Researcher: How does an antibody grip a surface where charged side chains such as glutamate and arginine lie among small hydrophobic ones? The target is the Sphingomonas cytoplasmic chaperone TorD, or possibly one domain of it.

Target: MEQLSPTDALREAISRVGSQSAMGRLVGVTQAAVWGWLKLNKPLPAEHVLLVERETGIPKEVLRPDIYPDDSATPRASLEPAR

Starting heavy and light variable domains: VH: EVQLVESGGGLVQPGGSLRLSCAASGFTYRGDSMHWVRQAPGKGLEWVASIIPYTGRTSYADSVKGRFTISADTSKNTAYLQMNSLRAEDTAVYYCARTPFDYSRINSDFRLDYWGQGTLVTVSS VL: DIQMTQSPSSLSASVGDRVTITCRASQSIDDDRLAWYQQKPGKAPKLLIYSASTLQSGVPSRFSGSRSGTDFTLTISSLQPEDFATYYCQQAYTFLIFTFGQGTKVELK

Backbone model:
Amino acid sequence: MEQLSPTDALREAISRVGSQSAMGRLVGVTQAAVWGWLKLNKPLPAEHVLLVERETGIPKEVLRPDIYPDDSATPRASLEPAR
Amino acid sequence: EVQLVESGGGLVQPGGSLRLSCAASGFTYRGDSMHWVRQAPGKGLEWVASIIPYTGRTSYADSVKGRFTISADTSKNTAYLQMNSLRAEDTAVYYCARTPFDYSRINSDFRLDYWGQGTLVTVSS
Amino acid sequence: DIQMTQSPSSLSASVGDRVTITCRASQSIDDDRLAWYQQKPGKAPKLLIYSASTLQSGVPSRFSGSRSGTDFTLTISSLQPEDFATYYCQQAYTFLIFTFGQGTKVELK
Repeated sequence: MEQLSPTDALREAISRVGSQSAMGRLVGVTQAAVWGWLKLNKPLPAEHVLLVERETGIPKEVLRPDIYPDDSATPRASLEPAR
Repeated sequence: EVQLVESGGGLVQPGGSLRLSCAASGFTYRGDSMHWVRQAPGKGLEWVASIIPYTGRTSYADSVKGRFTISADTSKNTAYLQMNSLRAEDTAVYYCARTPFDYSRINSDFRLDYWGQGTLVTVSS
Repeated sequence: DIQMTQSPSSLSASVGDRVTITCRASQSIDDDRLAWYQQKPGKAPKLLIYSASTLQSGVPSRFSGSRSGTDFTLTISSLQPEDFATYYCQQAYTFLIFTFGQGTKVELK
């Protein structure tokens, strides 16, 4: 396992919060919605990323790398920086 | 190499305050967490407080809630423990320790892989 | 919260002995979020084992950890002079909340 997938990051976030029901209470959705994300192998929805990062400590770049690319390093000359 | 260096211990009277520091080097805060663990003379290890410096998420042992505050300054790579309303039973060596964030393992976020050498806090009249 | 009962509280052993230390969880837990630490007098604890059975880098292979139900075991296969120390288990079942066992002092017989 070379790196954590966004779905695996969601599972870890749920574990840190305590349960699917607790995640639902945290982000304002039902437990069924949280279960649906896991069943469909979806990442955490974008609107919840910053709150979940704050509560779990999982970096936003791990939760949603498609939205928050890791830009801690200087962009390479042959590539445009992600935003 | 990772190093943790505690400072700020000393002698203080009951009801007094003290601020401990834990200067970290050899890594940059990301998903890592920092912890204070204390050991009273001749006793075992007792967890005190934790923080994820990057996000500010904290937790506290029941024995210190409302009296102690853990914080971090990510620009200085340093965690702090503000101890107020100190009591004789707070007398201990205070260690700081790190839990790494491991991108490759779901359950790796609990181990204390690096420890400082500790700073002594003595609370007595 | 899950309490860890560590046993024995102390033991006496000779160099070369096989030593076994147990931590028992107060209730069933589904993961292996348990670690073992060694502490010598005047020194900070040192991580030996994490995830119940994973050996920390740089720790001698004579140390091993295992789990059977609610019992977690640290084993030293052949005790060396540098292994006389106090050993602690630590669980982290609840995120950012930690509990240590009471400790086991391993003394020279």

Modeller: It has to pair the charges while covering the nonpolar atoms. The structures and binding effects here all come from computation, with nothing measured. Numbering is sequential along each chain. Initially, heavy Arg30 forms salt bridges with target Glu61 and Asp70, heavy CDR2 lies along target Glu53 to Gly57, and heavy Phe101 covers target Ile58 and Pro59.

Researcher: What does heavy Asp109Gly + light Arg33Lys do?

Modeller: It is predicted to boost binding and becomes the incumbent. In light CDR1, Arg33's salt bridge to target Glu12 gives way to Lys33 brushing target Ser15. Heavy 109, in CDR3, has no steady contact either way, but the pose shifts and heavy Ile106 reaches target Asp8. The contacts don't readily explain the gain.

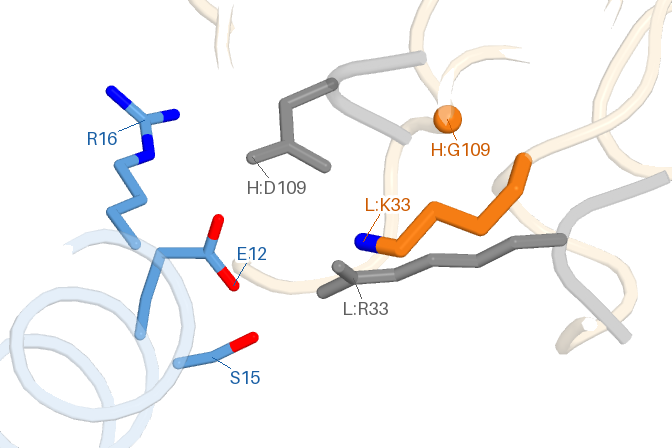
Light Arg33Lys + heavy Asp109Gly with target Glu12, Ser15 and Arg16; old side chains are gray, new ones orange and target residues blue. Dashes in these pictures mark polar contacts in a single prediction; only those that persist from model to model count as bonds in the text.

Researcher: And heavy Ile52Leu + Tyr103Phe + Ile106Ser?

Modeller: Predicted affinity falls. Leu52 in CDR2 adds target Thr56 to its contact with Gly57. In CDR3, however, Phe103 keeps target Val62 but loses Pro59, and Ser106 gives up isoleucine's packing against target Leu4, Asp8 and Glu12. Less buried surface is a plausible cause.

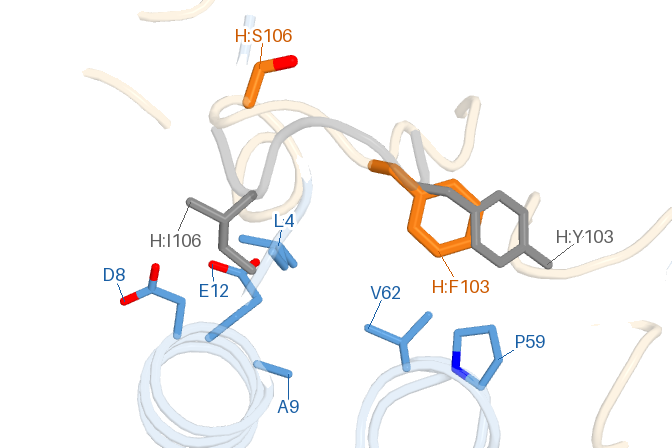
Heavy Tyr103Phe + Ile106Ser with target Leu4, Asp8, Glu12, Pro59 and Val62.

Researcher: What about heavy Ser104Thr + Arg105Pro + Phe110His, all in CDR3?

Modeller: That comes out behind in the prediction. Position 104 still only grazes the target's N-terminus, 105 loses its slight touch on target Leu4, and 110 stays out of contact. The pose shifts, breaking heavy Arg30's bridge to target Glu61, which heavy Tyr54 now hydrogen-bonds instead.

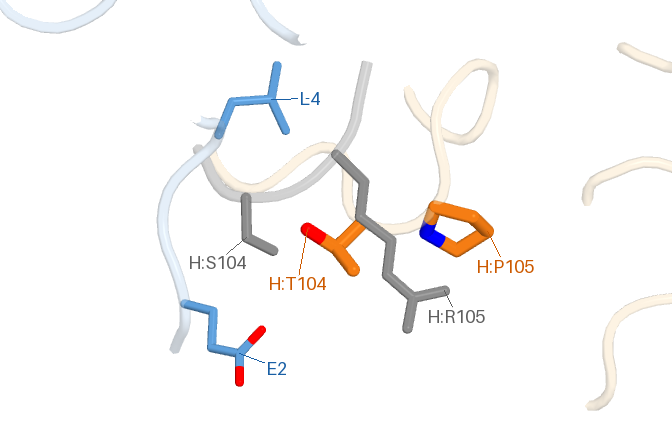
Heavy Ser104Thr + Arg105Pro with target Glu2 and Leu4, the old binder laid onto the new pose.

Researcher: And just heavy Arg105Pro + Phe110His?

Modeller: It is a poorer predicted binder. Their own contacts hardly change, but heavy Tyr103 leaves target Pro59, and heavy Ile106 leaves target Leu4 and Asp8. The effect seems to pass through the loop's placement.

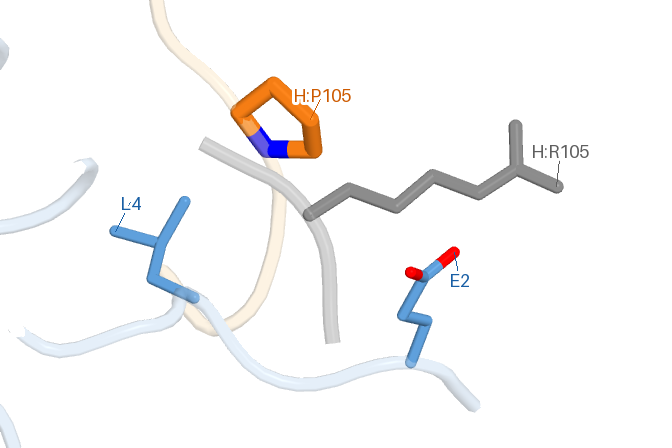
Heavy Arg105Pro with target Glu2 and Leu4.

Researcher: How does heavy Tyr103Met + Ser104Asp + light Lys33Ala fare?

Modeller: Predicted affinity falls sharply, and no reliable pose emerges. The design removes the ring lying on target Pro59 and Val62, puts an acid near target Glu2, and trims the lysine beside target Ser15. Lost packing and repulsion could both contribute.

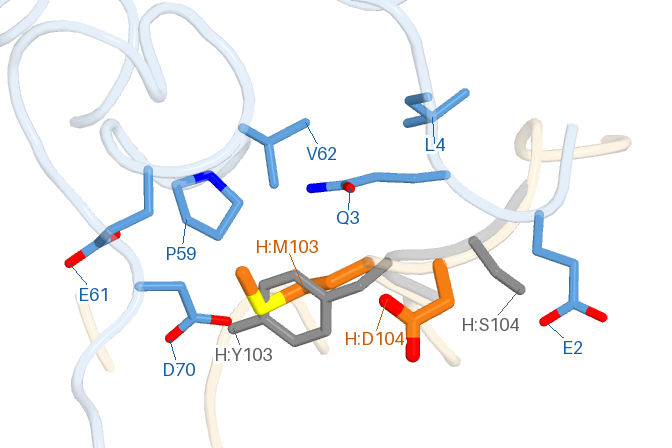
Heavy Tyr103Met + Ser104Asp with target Glu2, Leu4, Pro59 and Val62.

Researcher: Take heavy Gly31Ala + Tyr54Pro + Phe101Tyr.

Modeller: This comes out far behind in the prediction, with its placement uncertain. In the incumbent, Gly31 of CDR1 skirts target Gly57 and Pro59, Tyr54 skirts target Glu53 and Lys60, and Phe101 covers target Ile58, Pro59 and Val62. A hydroxyl may suit that greasy patch poorly, or proline may distort CDR2.

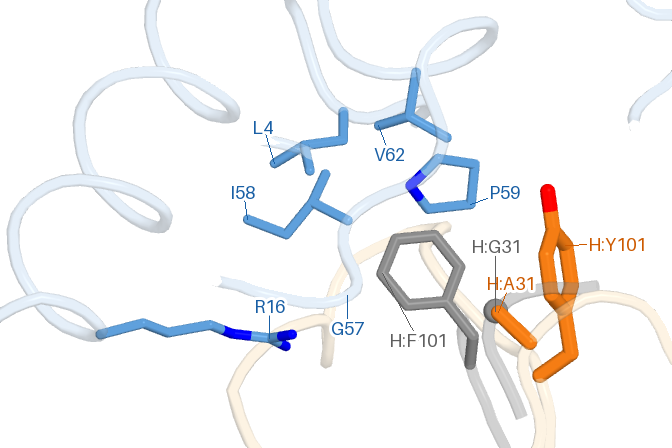
Heavy Phe101Tyr + Gly31Ala with target Gly57, Ile58, Pro59 and Val62.

Researcher: What of heavy Ser104Thr + Arg105Pro by themselves?

Modeller: They are predicted to diminish binding. Both still only skim the target's N-terminus. Heavy Arg57 gains packing on target Glu55 while heavy Ile106 loses target Asp8, an exchange that offers no clear explanation.

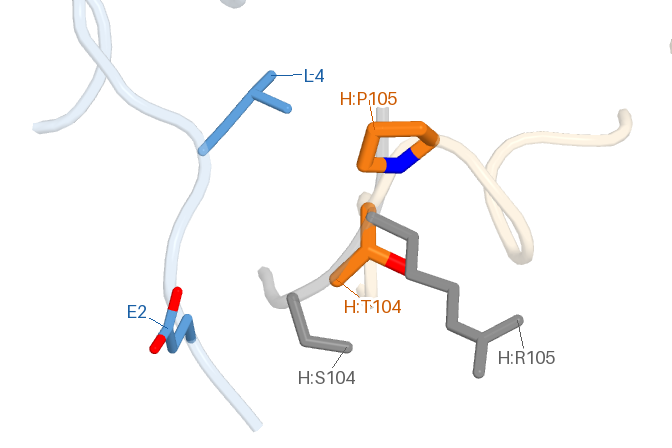
Heavy Ser104Thr + Arg105Pro with target Glu2 and Leu4, the old binder laid onto the new pose.

Researcher: And heavy Arg105Pro + light Tyr93Leu?

Modeller: Predicted affinity falls. Pro105 slips off target Leu4, and position 93, in light CDR3, makes no lasting contact before or after. The shifted pose gains hydrogen bonds to target Arg16 and Glu53, but heavy Arg30 loses target Glu61 and heavy Tyr103 loses target Pro59.

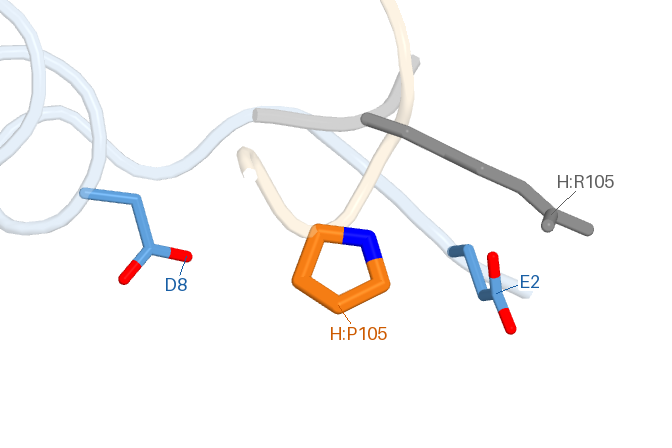
Heavy Arg105Pro with target Glu2 and Asp8.

Researcher: What happens with heavy Thr55Glu + Phe101Ile + Arg105Ile?

Modeller: It is a far poorer predicted binder, without a trustworthy pose. Thr55 in CDR2 rests against target Glu53 and Arg54, so glutamate there might meet repulsion. Ile101 lacks the flat ring that covers target Pro59, while position 105 has only a faint touch on target Leu4 to lose.

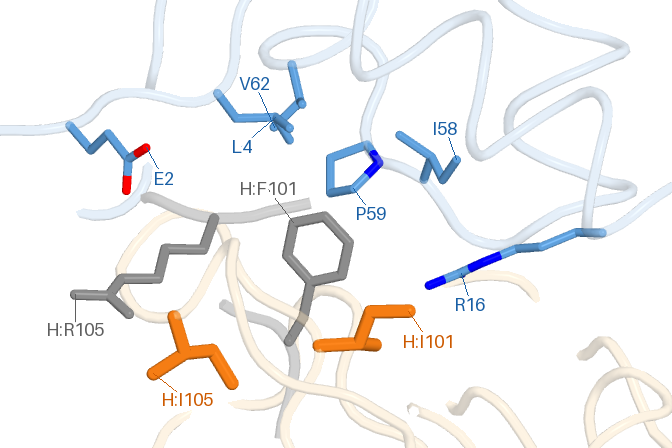
Heavy Phe101Ile + Arg105Ile with target Leu4, Ile58, Pro59 and Val62, the variant laid onto the earlier pose.

Researcher: Consider heavy Gly31Phe + light Phe95Met.

Modeller: The pair comes out behind in the prediction. Phe31 settles onto target Pro59, and Met95 in light CDR3 keeps target Arg16 and Thr56, adding a backbone hydrogen bond to Arg16. But the shift costs heavy Arg30's bridge to target Glu61 and heavy Arg57's bond to the target Glu55 backbone, which may outweigh those gains.

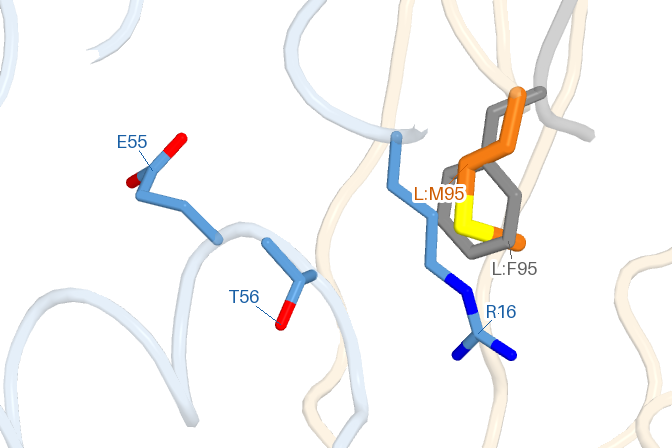
Light Phe95Met with target Arg16, Glu55 and Thr56.

Researcher: How about heavy Pro100Tyr + Ser104Thr?

Modeller: Predicted affinity rises, making this the incumbent. Tyr100 in CDR3 brushes target Ser78, where proline had no steady contact, and Thr104 goes from grazing the target's N-terminus to packing against Met1 and Glu2. Heavy Phe101 trades target Val62 for Arg16, and heavy Phe110 reaches target Ser15. Removing proline may let the loop resettle, though neither swap is isolated.

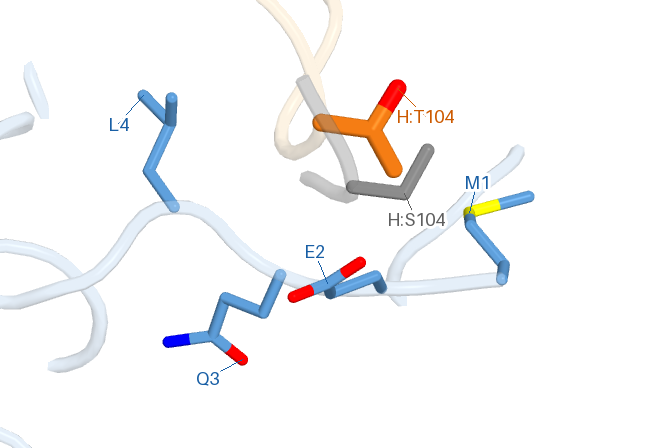
Heavy Ser104Thr with target Met1, Glu2, Gln3 and Leu4.

Researcher: On that background, heavy Arg105Pro + light Tyr93Leu + Phe98Trp?

Modeller: This is a better predicted binder and takes over as incumbent. Pro105 packs against target Leu4, which arginine only grazed, and Leu93 edges up to target Gly18. Position 98, in light CDR3, stays off the target. Heavy Phe27 gains target Leu79, heavy Gly31's backbone bonds to target Arg16, and heavy Phe101 leaves target Ile58. The first two swaps lost together earlier, so Trp98, the altered heavy CDR3, or both probably make the difference.

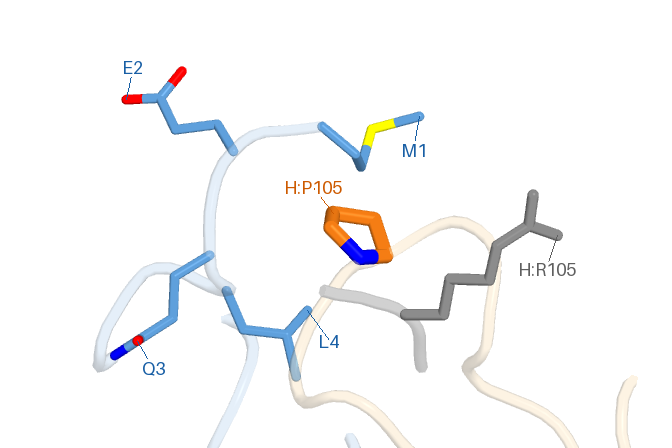
Heavy Arg105Pro with target Met1, Glu2, Gln3 and Leu4.

Researcher: What does heavy Phe101Leu + Thr104Lys + light Thr94Leu do?

Modeller: It is predicted to diminish binding greatly. Phe101 spans target Leu4, Glu12 and Arg16, whereas the smaller leucine just grazes Arg16. Lys104 keeps target Glu2 but loses Met1, and Leu94 in light CDR3 loosens threonine's contact with target Val17. Heavy Tyr103 also loses its backbone bond to target Leu4.

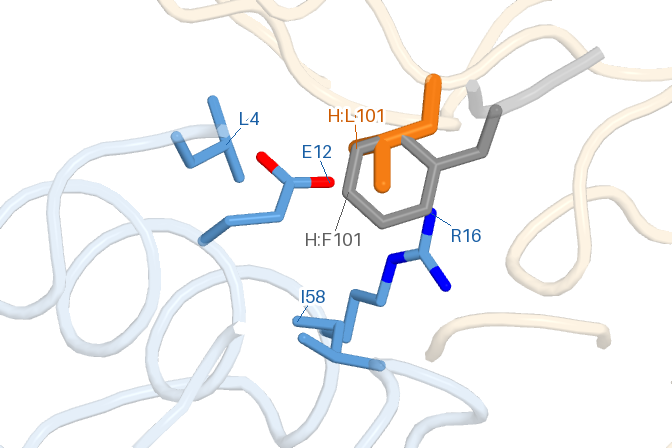
Heavy Phe101Leu with target Leu4, Glu12, Arg16 and Ile58.

Researcher: And heavy Tyr54His + light Asp32Ser + Phe95Leu?

Modeller: Predicted affinity falls steeply, and the complex has no dependable arrangement. In the incumbent, Tyr54 hydrogen-bonds and packs with target Glu53, Asp32 in light CDR1 bonds to target Ser15, and Phe95 lies against target Arg16. Each replacement is smaller and may not reach as well.

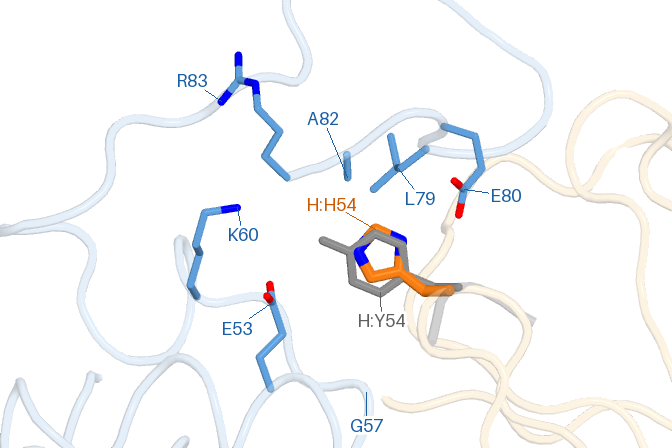
Heavy Tyr54His with target Glu53, Gly57 and Lys60, the variant laid onto the earlier pose.

Researcher: What about heavy Arg30Trp + Ile52Leu?

Modeller: It lands far behind in the prediction, with no convincing pose. Arg30 in CDR1 both lies on target Pro59 and pairs with Glu61, and tryptophan cannot supply that charge. Leucine also changes the branching that fits target Thr56 and Gly57.

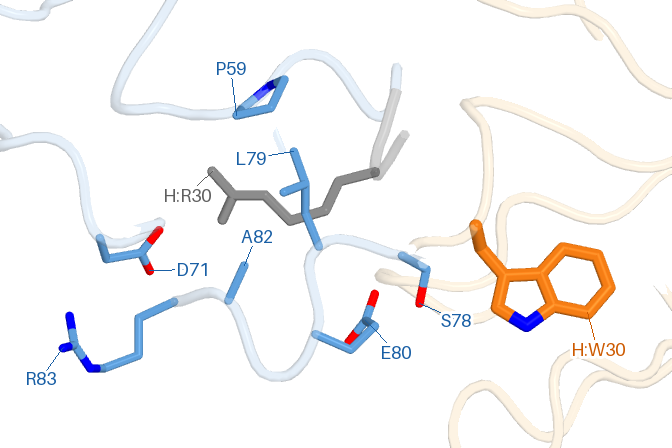
Heavy Arg30Trp with target Pro59, Asp71 and Leu79, the variant laid onto the earlier pose.

Researcher: Take heavy Arg30Asp + light Lys33Arg + Phe95Glu.

Modeller: This is a much poorer predicted binder, again without a credible pose. Asp30 would face target Glu61 with like charge. Arg33 may disturb lysine's packing and hydrogen bond to the target Ser15 backbone, and Glu95 removes the ring against target Arg16.

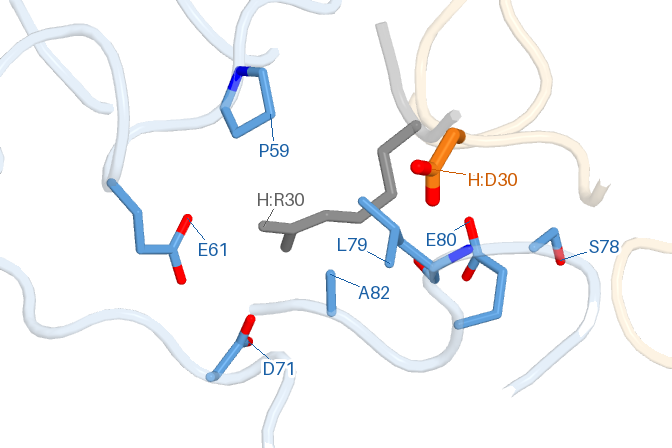
Heavy Arg30Asp with target Pro59, Glu61 and Asp71, the variant laid onto the earlier pose.

Researcher: How does heavy Gly31Ser + Ser108Leu fare?

Modeller: Predicted affinity falls. Leu108 in CDR3 packs against target Leu4 and Glu12, where serine just touched Glu12. But Ser31 loses glycine's backbone bond to target Arg16, heavy Tyr54 loses its bond to target Glu53, and heavy Phe101 leaves target Leu4. The added bulk may displace existing contacts.

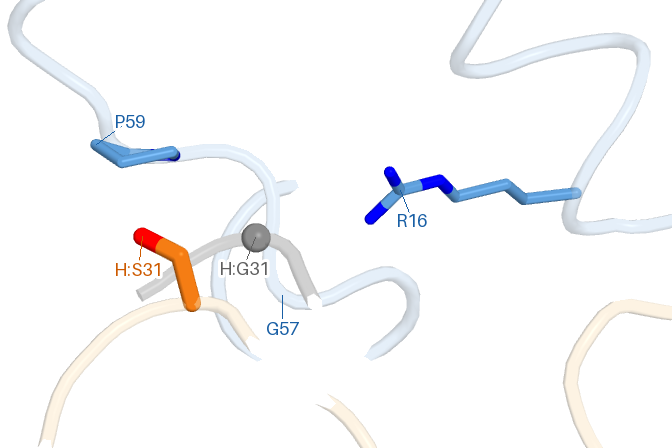
Heavy Gly31Ser with target Arg16, Gly57 and Pro59.

Researcher: And heavy Arg30Tyr + Tyr54Met?

Modeller: They are predicted to diminish binding severely. Neither holds a steady contact, so the salt bridge to target Glu61, the packing on Pro59 and the hydrogen bond to Glu53 all go. Both replacements are poorly equipped to inherit those polar roles.

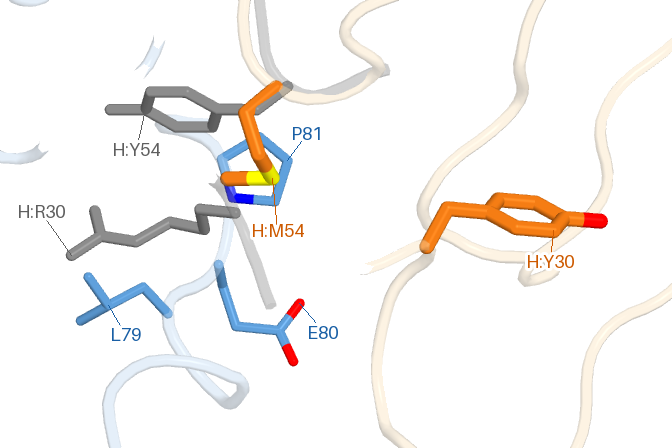
Heavy Arg30Tyr + Tyr54Met with target Leu79, Glu80 and Pro81, the old binder laid onto the new pose.

Researcher: Which design is best overall?

Modeller: The one carrying heavy Pro100Tyr + Ser104Thr + Arg105Pro + Asp109Gly and light Arg33Lys + Tyr93Leu + Phe98Trp. It is a far better predicted binder than the start, with a confidently modelled interface.

Its sequence: VH: EVQLVESGGGLVQPGGSLRLSCAASGFTYRGDSMHWVRQAPGKGLEWVASIIPYTGRTSYADSVKGRFTISADTSKNTAYLQMNSLRAEDTAVYYCARTYFDYTPINSGFRLDYWGQGTLVTVSS VL: DIQMTQSPSSLSASVGDRVTITCRASQSIDDDKLAWYQQKPGKAPKLLIYSASTLQSGVPSRFSGSRSGTDFTLTISSLQPEDFATYYCQQALTFLIWTFGQGTKVELK

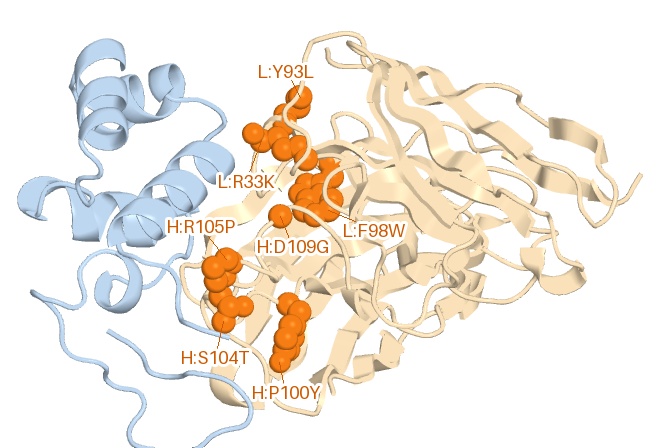
The whole final complex, target pale blue and binder pale orange, with changed side chains as orange spheres.

Researcher: What does this target want from a binder?

Modeller: The swaps come in groups, so each preference is an inference. The predictions favor a positive charge at heavy 30 for target Glu61, tyrosine at heavy 54 for target Glu53, and glycine at heavy 31 beside target Arg16. They favor aromatic rings at heavy 101 over target Leu4, Glu12 and Arg16, at heavy 103 over target Pro59 and Val62, and at light 95 against target Arg16. Polar light Asp32 and Lys33 suit target Ser15. Compact heavy Thr104 and Pro105 suit the target's N-terminus, though only with the right surrounding loops. The predictions disfavor shrinking those rings, placing acids beside the target's glutamates, and adding bulk at the cost of established polar contacts.